Researcher: The target is the protein translation factor SUI1 homolog from Thermoplasma volcanium: MKDKNFTGMPKELQPWEGFGREAQAVKIVVDKRRYGKFVTIIEGIDPKIEDIEKIAKELKKKVASGGTVKEGRIIELQGDHRQEVKKFLEDMGFKVSVEQ

The starting binder is a nanobody, numbered sequentially along its chain: EVQLLESGGGLVQPGGSLRLSCAASGFTVFYSSMSWVRQAPGKGPEWVSGILPISDTAYYADSVQGRFTISRDNSKNTLYLQMNSLRAEDTAVYYCARRERREDSSTGETYYTYSRGQGTLVTVSS

Backbone model:
């Protein structure tokens, strides 16, 4: 079957809305560091709900870049990856805003 | 091409157990929002369980909470539903479903599309 809508799960049944990801106000900020280098900072992922190290690992793979998790809750990626990160996190079900 | 193949259904007595499998191809289960949906004879579809992409975080309908467990094996690109303490009201065709977020190119509006397989029948009867 090639039609992605053939099952027709009702729109009124959106059980993922209660999964906690849409309630996490994830924020992406790009910060300029020394020597004109950028860092993409991801805030608002709840470490009580999410395996933040796993998410950070997959983000680093996606953007082919280094990065770190700070304070067990903030993901920093080397470079300016705001658009790729936004799309990746939205595809994963997060509500994401890009600031600045 | 996206394909989903459910298996593992059958006839089981109340209180029994079954494990359903959903072999997937054309996409990566680990990166996808995956669900089990069931449809009892003469009724509309009912969401049963879902698992978040990347995470092991899982969600369940109240009717199955504590009895069913969703999981995946990423090396086999396969989704599972372990069903314990089965009841007659669990009788249904069970479908594995993938939710995908899309954007309408003409309006910029986002919406969801779903794929499912042919289903596997679970019958709980004494």
């Amino acid at each position: 079957m090639k039609d992605k809508n053939f099952t027709g799960m009702p729109k009124e049944l959106q059980p993922w809305e209660g999964f906690g990801r849409e309630a996490q106000a994830v924020k992406i900020v790009v910060d300029k560091r020394r020597y004109g280098k950028f860092v993409t900072i991801i805030e608002g992922i709840d470490p009580k709900i999410e395996d933040i190290e796993k998410i950070a690992k997959e983000l680093k793979k996606k953007v082919a870049s280094g990065g770190t998790v700070k304070e067990g809750r903030i993901i920093e990626l080397q470079g300016d990856h705001r658009q790729e990160v936004k799309k990746f996190l939205e595809d994963m079900g997060f509500k994401v805003s890009v600031e600045q | 091409e996206v394909q989903l193949l459910e298996s593992g259904g059958g006839l089981v007595q109340p209180g029994g157990s079954l494990r359903l499998s959903c072999a997937a191809s054309g996409f990566t289960v680990f990166y996808s929002s995956m669900s089990w949906v069931r449809q009892a004879p003469g009724k509309g579809p009912e969401w049963v369980s879902g698992i978040l992409p990347i995470s092991d975080t899982a969600y369940y309908a109240d009717s199955v909470q504590g009895r069913f467990t969703i999981s995946r094996d990423n090396s086999k690109n396969t989704l599972y539903l372990q069903m314990n303490s089965l009841r007659a009201e669990d009788t249904a065709v069970y479908y594995c479903a993938r939710r995908e977020r899309r954007e309408d190119s003409s309006t910029g509006e986002t919406y969801y599309t779903y794929s499912r397989g042919q289903g596997t029948l679970v019958t709980v009867s004494s």

Where does it sit?

Modeller: It covers the target's W16 and F19, nearby N-terminal loop residues, and a helical patch where I55, F88 and M92 lie beside charged K54 and E58. All structures and outcomes here are computed, with binding judged from modelled interfaces rather than measured.

Researcher: What does Y114→D do in CDR3?

Modeller: Predicted binding is weaker. Tyrosine only grazes target N5, F6 and M9. Aspartate contacts target T7 and M9 and hydrogen-bonds to T7 through its own backbone, but the binder shifts, losing packing at target E58 and M92, which may outweigh the gain.

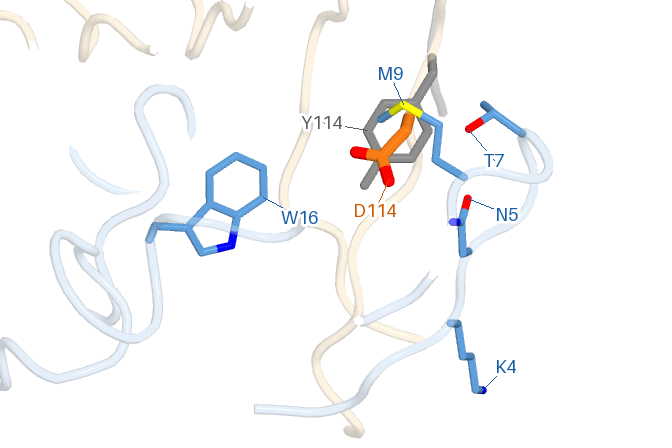
Y114→D, with the old side chain gray, the new one orange, and target residues including T7 and M9 blue. These views use one predicted model apiece and draw its polar contacts as dashes; a bond that most other predictions lack is treated as absent in the text.

Researcher: And Y59→F in CDR2?

Modeller: Predicted binding is much stronger, making this the best design so far. Both rings lie against target F19. Elsewhere, binder S55 gains a hydrogen bond to target E50, though the contacts hardly explain so large an effect.

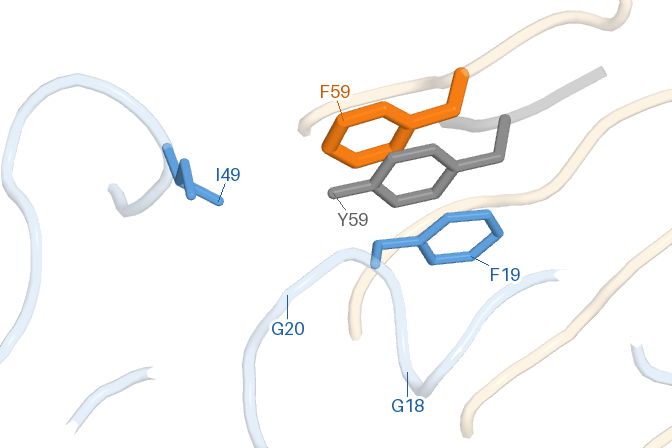
Y59→F beside target F19 and I49.

Researcher: What about adding S33→Q in CDR1?

Modeller: It is slightly superior by the score and is kept. Serine scarcely reaches target W16, while the longer glutamine rests against it, probably covering more of the ring.

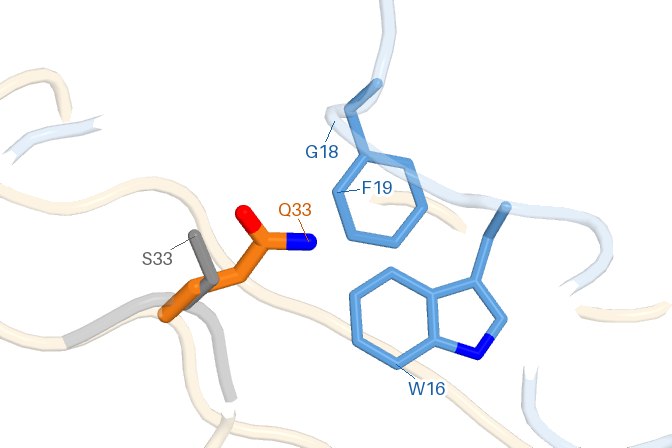
S33→Q beside target W16 and F19.

Researcher: How does S55→Y fare in CDR2?

Modeller: It gives a poorer predicted binder. Tyrosine retains serine's hydrogen bonds to target E50 and the D51 backbone, and adds packing. However, the pose moves and binder P53 loses its backbone hydrogen bond to target R21, suggesting the ring is too bulky.

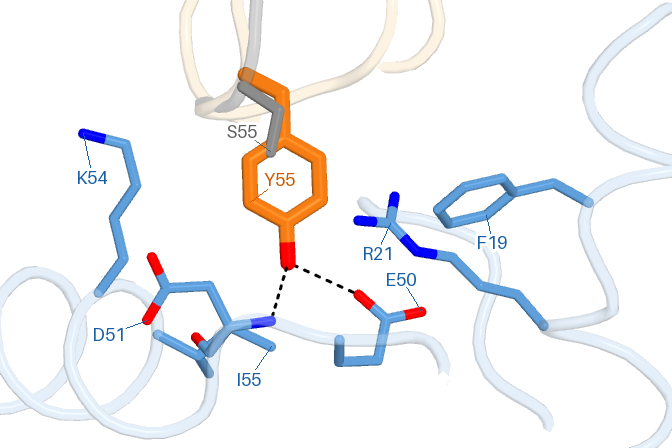
S55→Y near target E50 and D51, with the old binder laid onto the new pose.

Researcher: And F30→E in CDR1?

Modeller: Predicted binding weakens. Phenylalanine lies against target E58, whereas glutamate puts a second negative charge there. Repulsion plausibly drives the accompanying change in pose.

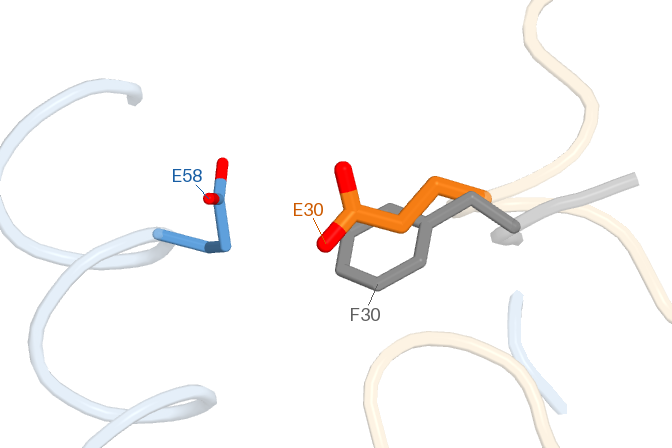
F30→E beside target E58.

Researcher: What happens with Y114→V?

Modeller: Predicted binding is stronger, so valine joins F59 and Q33 in the best design so far. Before this substitution, tyrosine contacts target F6, M9, Q14 and W16; valine merely brushes target L13. Binder Q33 gains contact with target M92, so a smaller residue may help the rest settle.

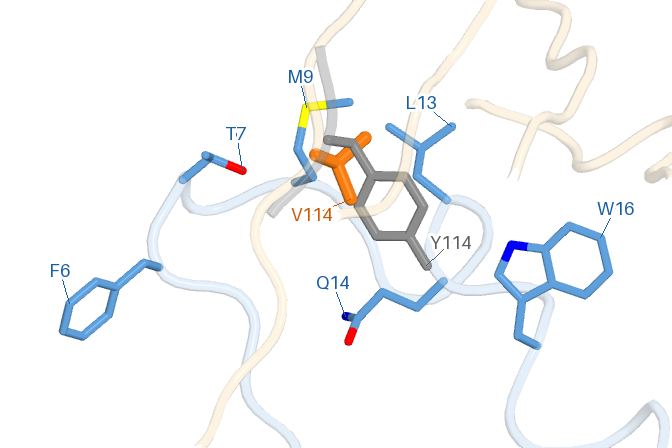
Y114→V among target F6, M9, L13 and W16.

Researcher: What does Y31→R do in CDR1?

Modeller: Predicted binding is about the same, and tyrosine stays. Its hydrogen bond to target E58 and packing against E58 and F88 give way to a salt bridge with E58. Arginine also approaches the positive target K61, which may offset that attraction.

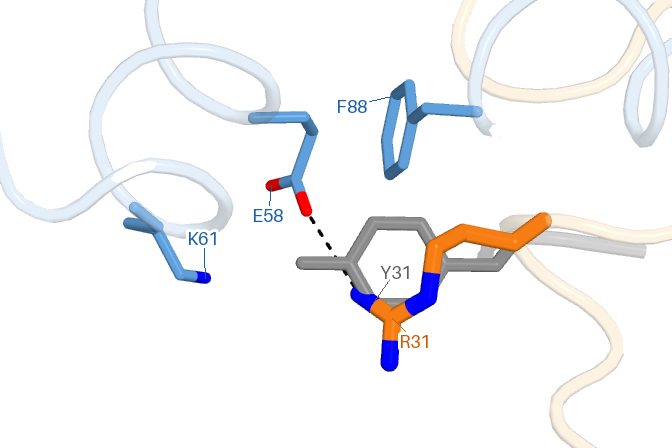
Y31→R near target E58, K61 and F88.

Researcher: And S55→K?

Modeller: It is far inferior by the score. Serine's hydrogen bonds to target E50 and D51 are replaced by one to the target's I49 backbone, and the binder moves. Nearby acidic residues apparently cannot compensate for lysine's poor fit.

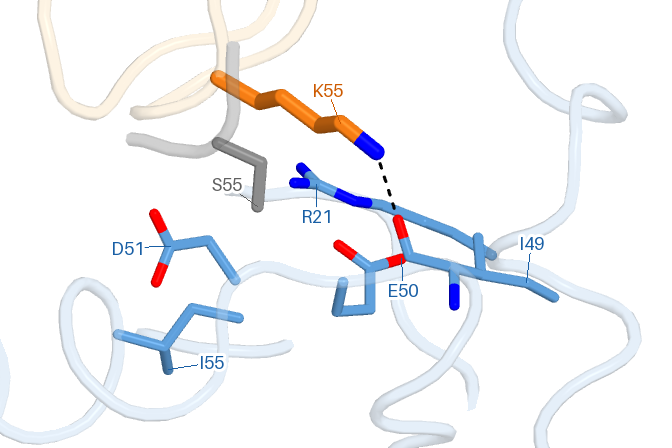
S55→K near target I49, E50 and D51.

Researcher: How about Q33→H?

Modeller: It is roughly level by the score, so glutamine remains. Histidine only skims target W16 and M92, where glutamine packs. In the shifted pose, binder S35 hydrogen-bonds to target W16, perhaps compensating.

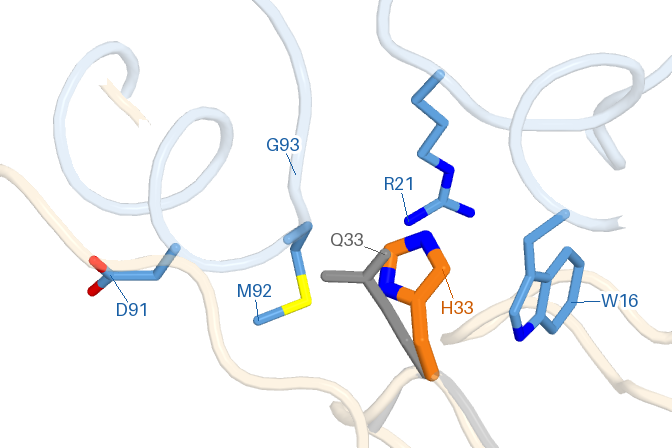
Q33→H near target W16, R21 and M92.

Researcher: What comes of S35→D in CDR1?

Modeller: Predicted binding is weaker. Serine lightly touches target P15 and W16, while aspartate grazes target F19. The pose changes and binder Q33 loses its packing on target W16 and M92. A charge may be costly in these nonpolar surroundings.

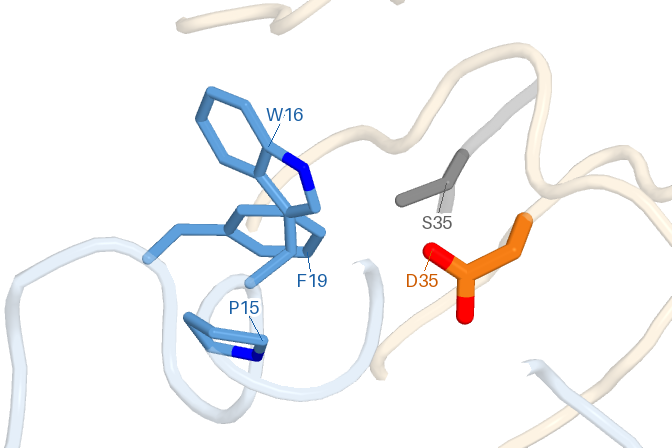
S35→D near target P15, W16 and F19.

Researcher: And Y111→W in CDR3?

Modeller: Predicted binding hardly changes, and tyrosine is retained. Either ring rests on target K4 and F6, so the larger one seems to add little.

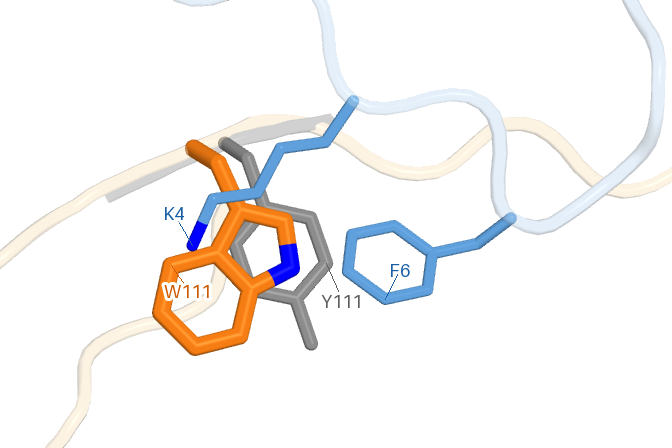
Y111→W beside target K4 and F6.

Researcher: What does the reversal F59→Y show?

Modeller: It is about equal by the score, and phenylalanine stays. Tyrosine keeps the contact with target F19 and hydrogen-bonds to its backbone. The earlier large difference does not reappear with binder Q33 and V114 present, so it may depend on context or reflect uncertainty in the prediction.

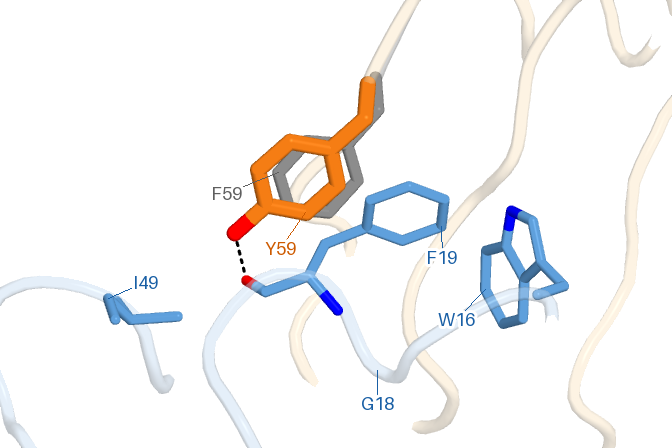
F59→Y near target W16, F19 and I49.

Researcher: How does Q33→L fare?

Modeller: It makes a poorer predicted binder. Leucine still meets target W16 and M92 and adds G93, but the pose shifts and binder I54 loses target I55 and F88. That loss may outweigh the local packing.

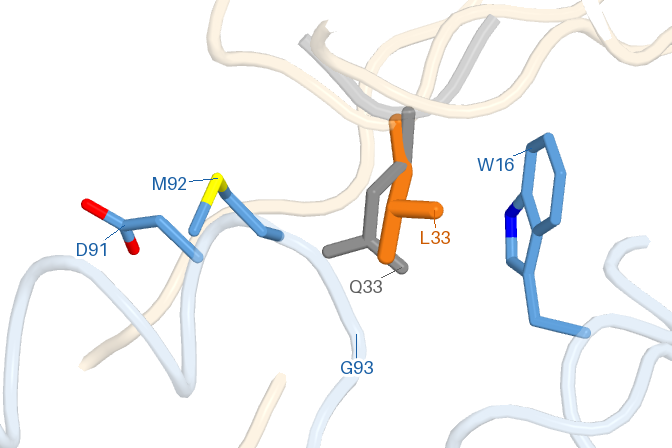
Q33→L near target W16, M92 and G93.

Researcher: And Q33→A?

Modeller: Predicted binding is weaker. Alanine keeps target W16 but loses M92 as the binder moves, presumably being too short to span both.

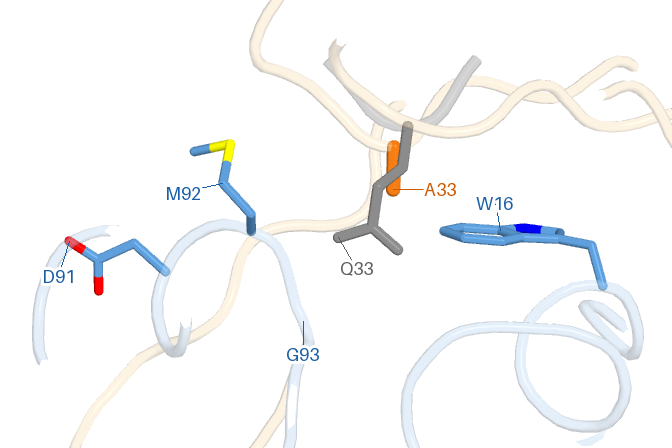
Q33→A near target W16 and M92.

Researcher: What about I54→V in CDR2?

Modeller: This substitution is inferior by the score. Isoleucine nestles among target K54, I55, E58, F88 and M92. Valine, one carbon smaller, loses F88, and in the altered pose binder S55 loses its hydrogen bond to target E50. The patch seems to need isoleucine's reach.

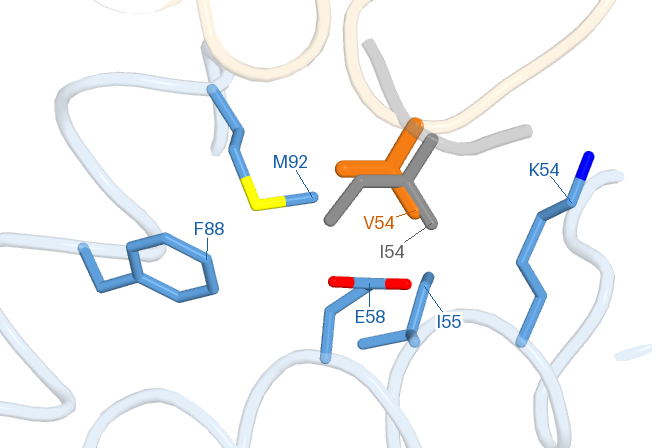
I54→V among target K54, I55, E58, F88 and M92.

Researcher: What does G50→K do in CDR2?

Modeller: Predicted binding is essentially unchanged, so glycine stays. Where glycine just brushes target W16, lysine hydrogen-bonds to the target's W16 and F19 backbones and leans on F19. The pose shifts and binder Q33 and L52 lose target W16, possibly cancelling the benefit.

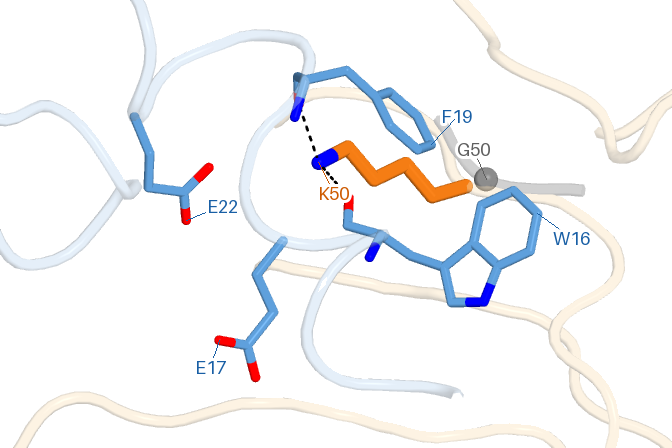
G50→K near target W16, E17 and F19.

Researcher: And S35→F?

Modeller: It is a comparable predicted binder and is not adopted. Phenylalanine replaces serine's faint contacts with packing against target M9, L13 and W16. Binder W47 meanwhile trades target P15 and F19 for W16, so the exchange may be even.

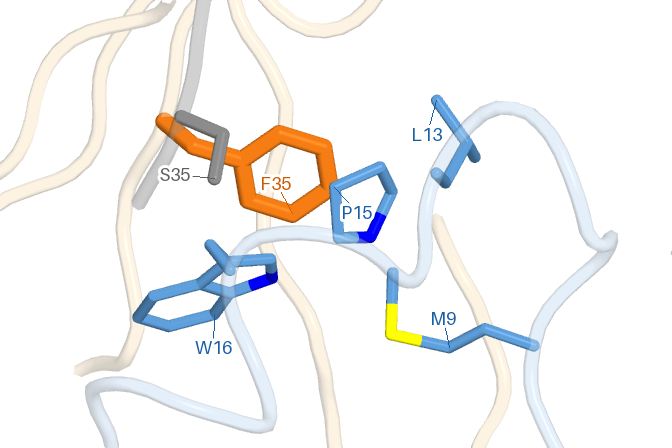
S35→F among target M9, L13, P15 and W16.

Researcher: How does the S55→H trial go?

Modeller: Predicted binding is much weaker. Histidine preserves serine's hydrogen bonds to target E50 and D51, yet the pose moves and binder L52 and P53 lose their packing against target R21. As with tyrosine and lysine, size is the likely problem.

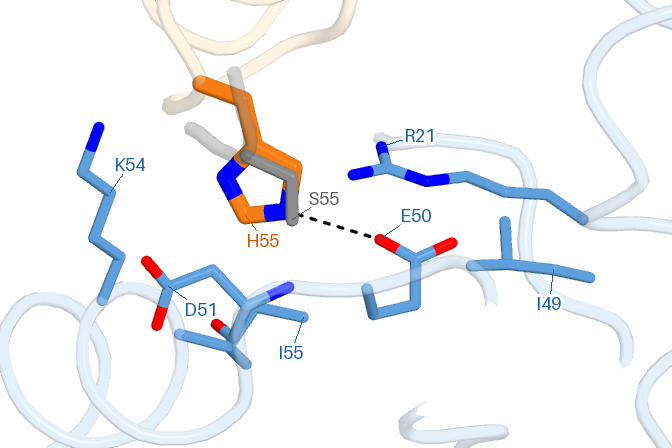
S55→H near target R21, E50, D51 and I55.

Researcher: And V114→W?

Modeller: It is inferior by the score. Tryptophan presses against target F6, M9, L13 and W16, where valine makes almost no contact. But the binder shifts, its W47 losing target F19 and its R99 losing target W16. Bulk here appears to disrupt contacts elsewhere.

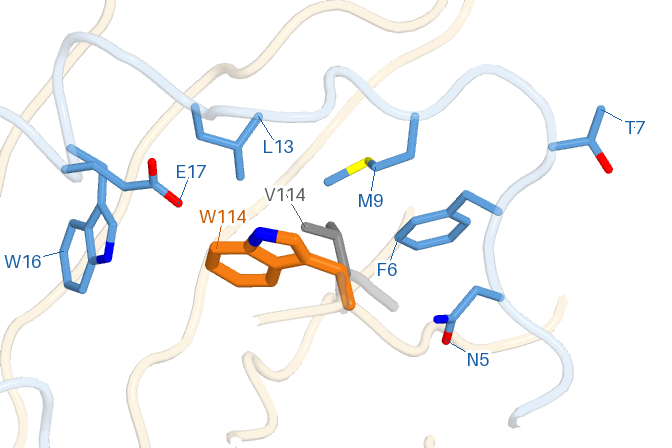
V114→W among target F6, M9, L13 and W16.

Researcher: Which design is best overall?

Modeller: The one carrying S33→Q + Y59→F + Y114→V, a far better predicted binder than the start, with a confidently modelled interface: EVQLLESGGGLVQPGGSLRLSCAASGFTVFYSQMSWVRQAPGKGPEWVSGILPISDTAFYADSVQGRFTISRDNSKNTLYLQMNSLRAEDTAVYYCARRERREDSSTGETYYTVSRGQGTLVTVSS

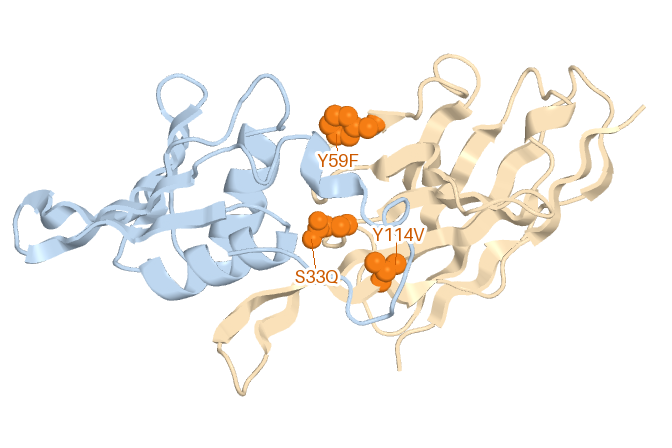
The whole final complex, with the target pale blue, the binder pale orange, and side chains that differ from the start as orange spheres.

Researcher: What does this target want from a binder?

Modeller: The predictions favor a closely fitted CDR2, with isoleucine at 54 reaching target I55, F88 and M92, a small serine at 55 hydrogen-bonding to target E50 and D51, and an aromatic ring at 59 on target F19. Phenylalanine's advantage over tyrosine there is uncertain.

In CDR1, they favor phenylalanine at 30 against target E58 and glutamine at 33 spanning target W16 and M92, though histidine does about as well at 33. Salt bridges from binder D56 to target K54 and binder R99 to target E22 also appear in the model, but no trial tests them directly.

Binder position 114 does best with a modest, nonpolar valine. The predictions disfavor acidic residues at binder 30, 35 and 114, bulk at 55 and 114, leucine or alanine at 33, and shortening 54. Extra local contacts tend to bring no predicted gain when they displace the rest of the interface.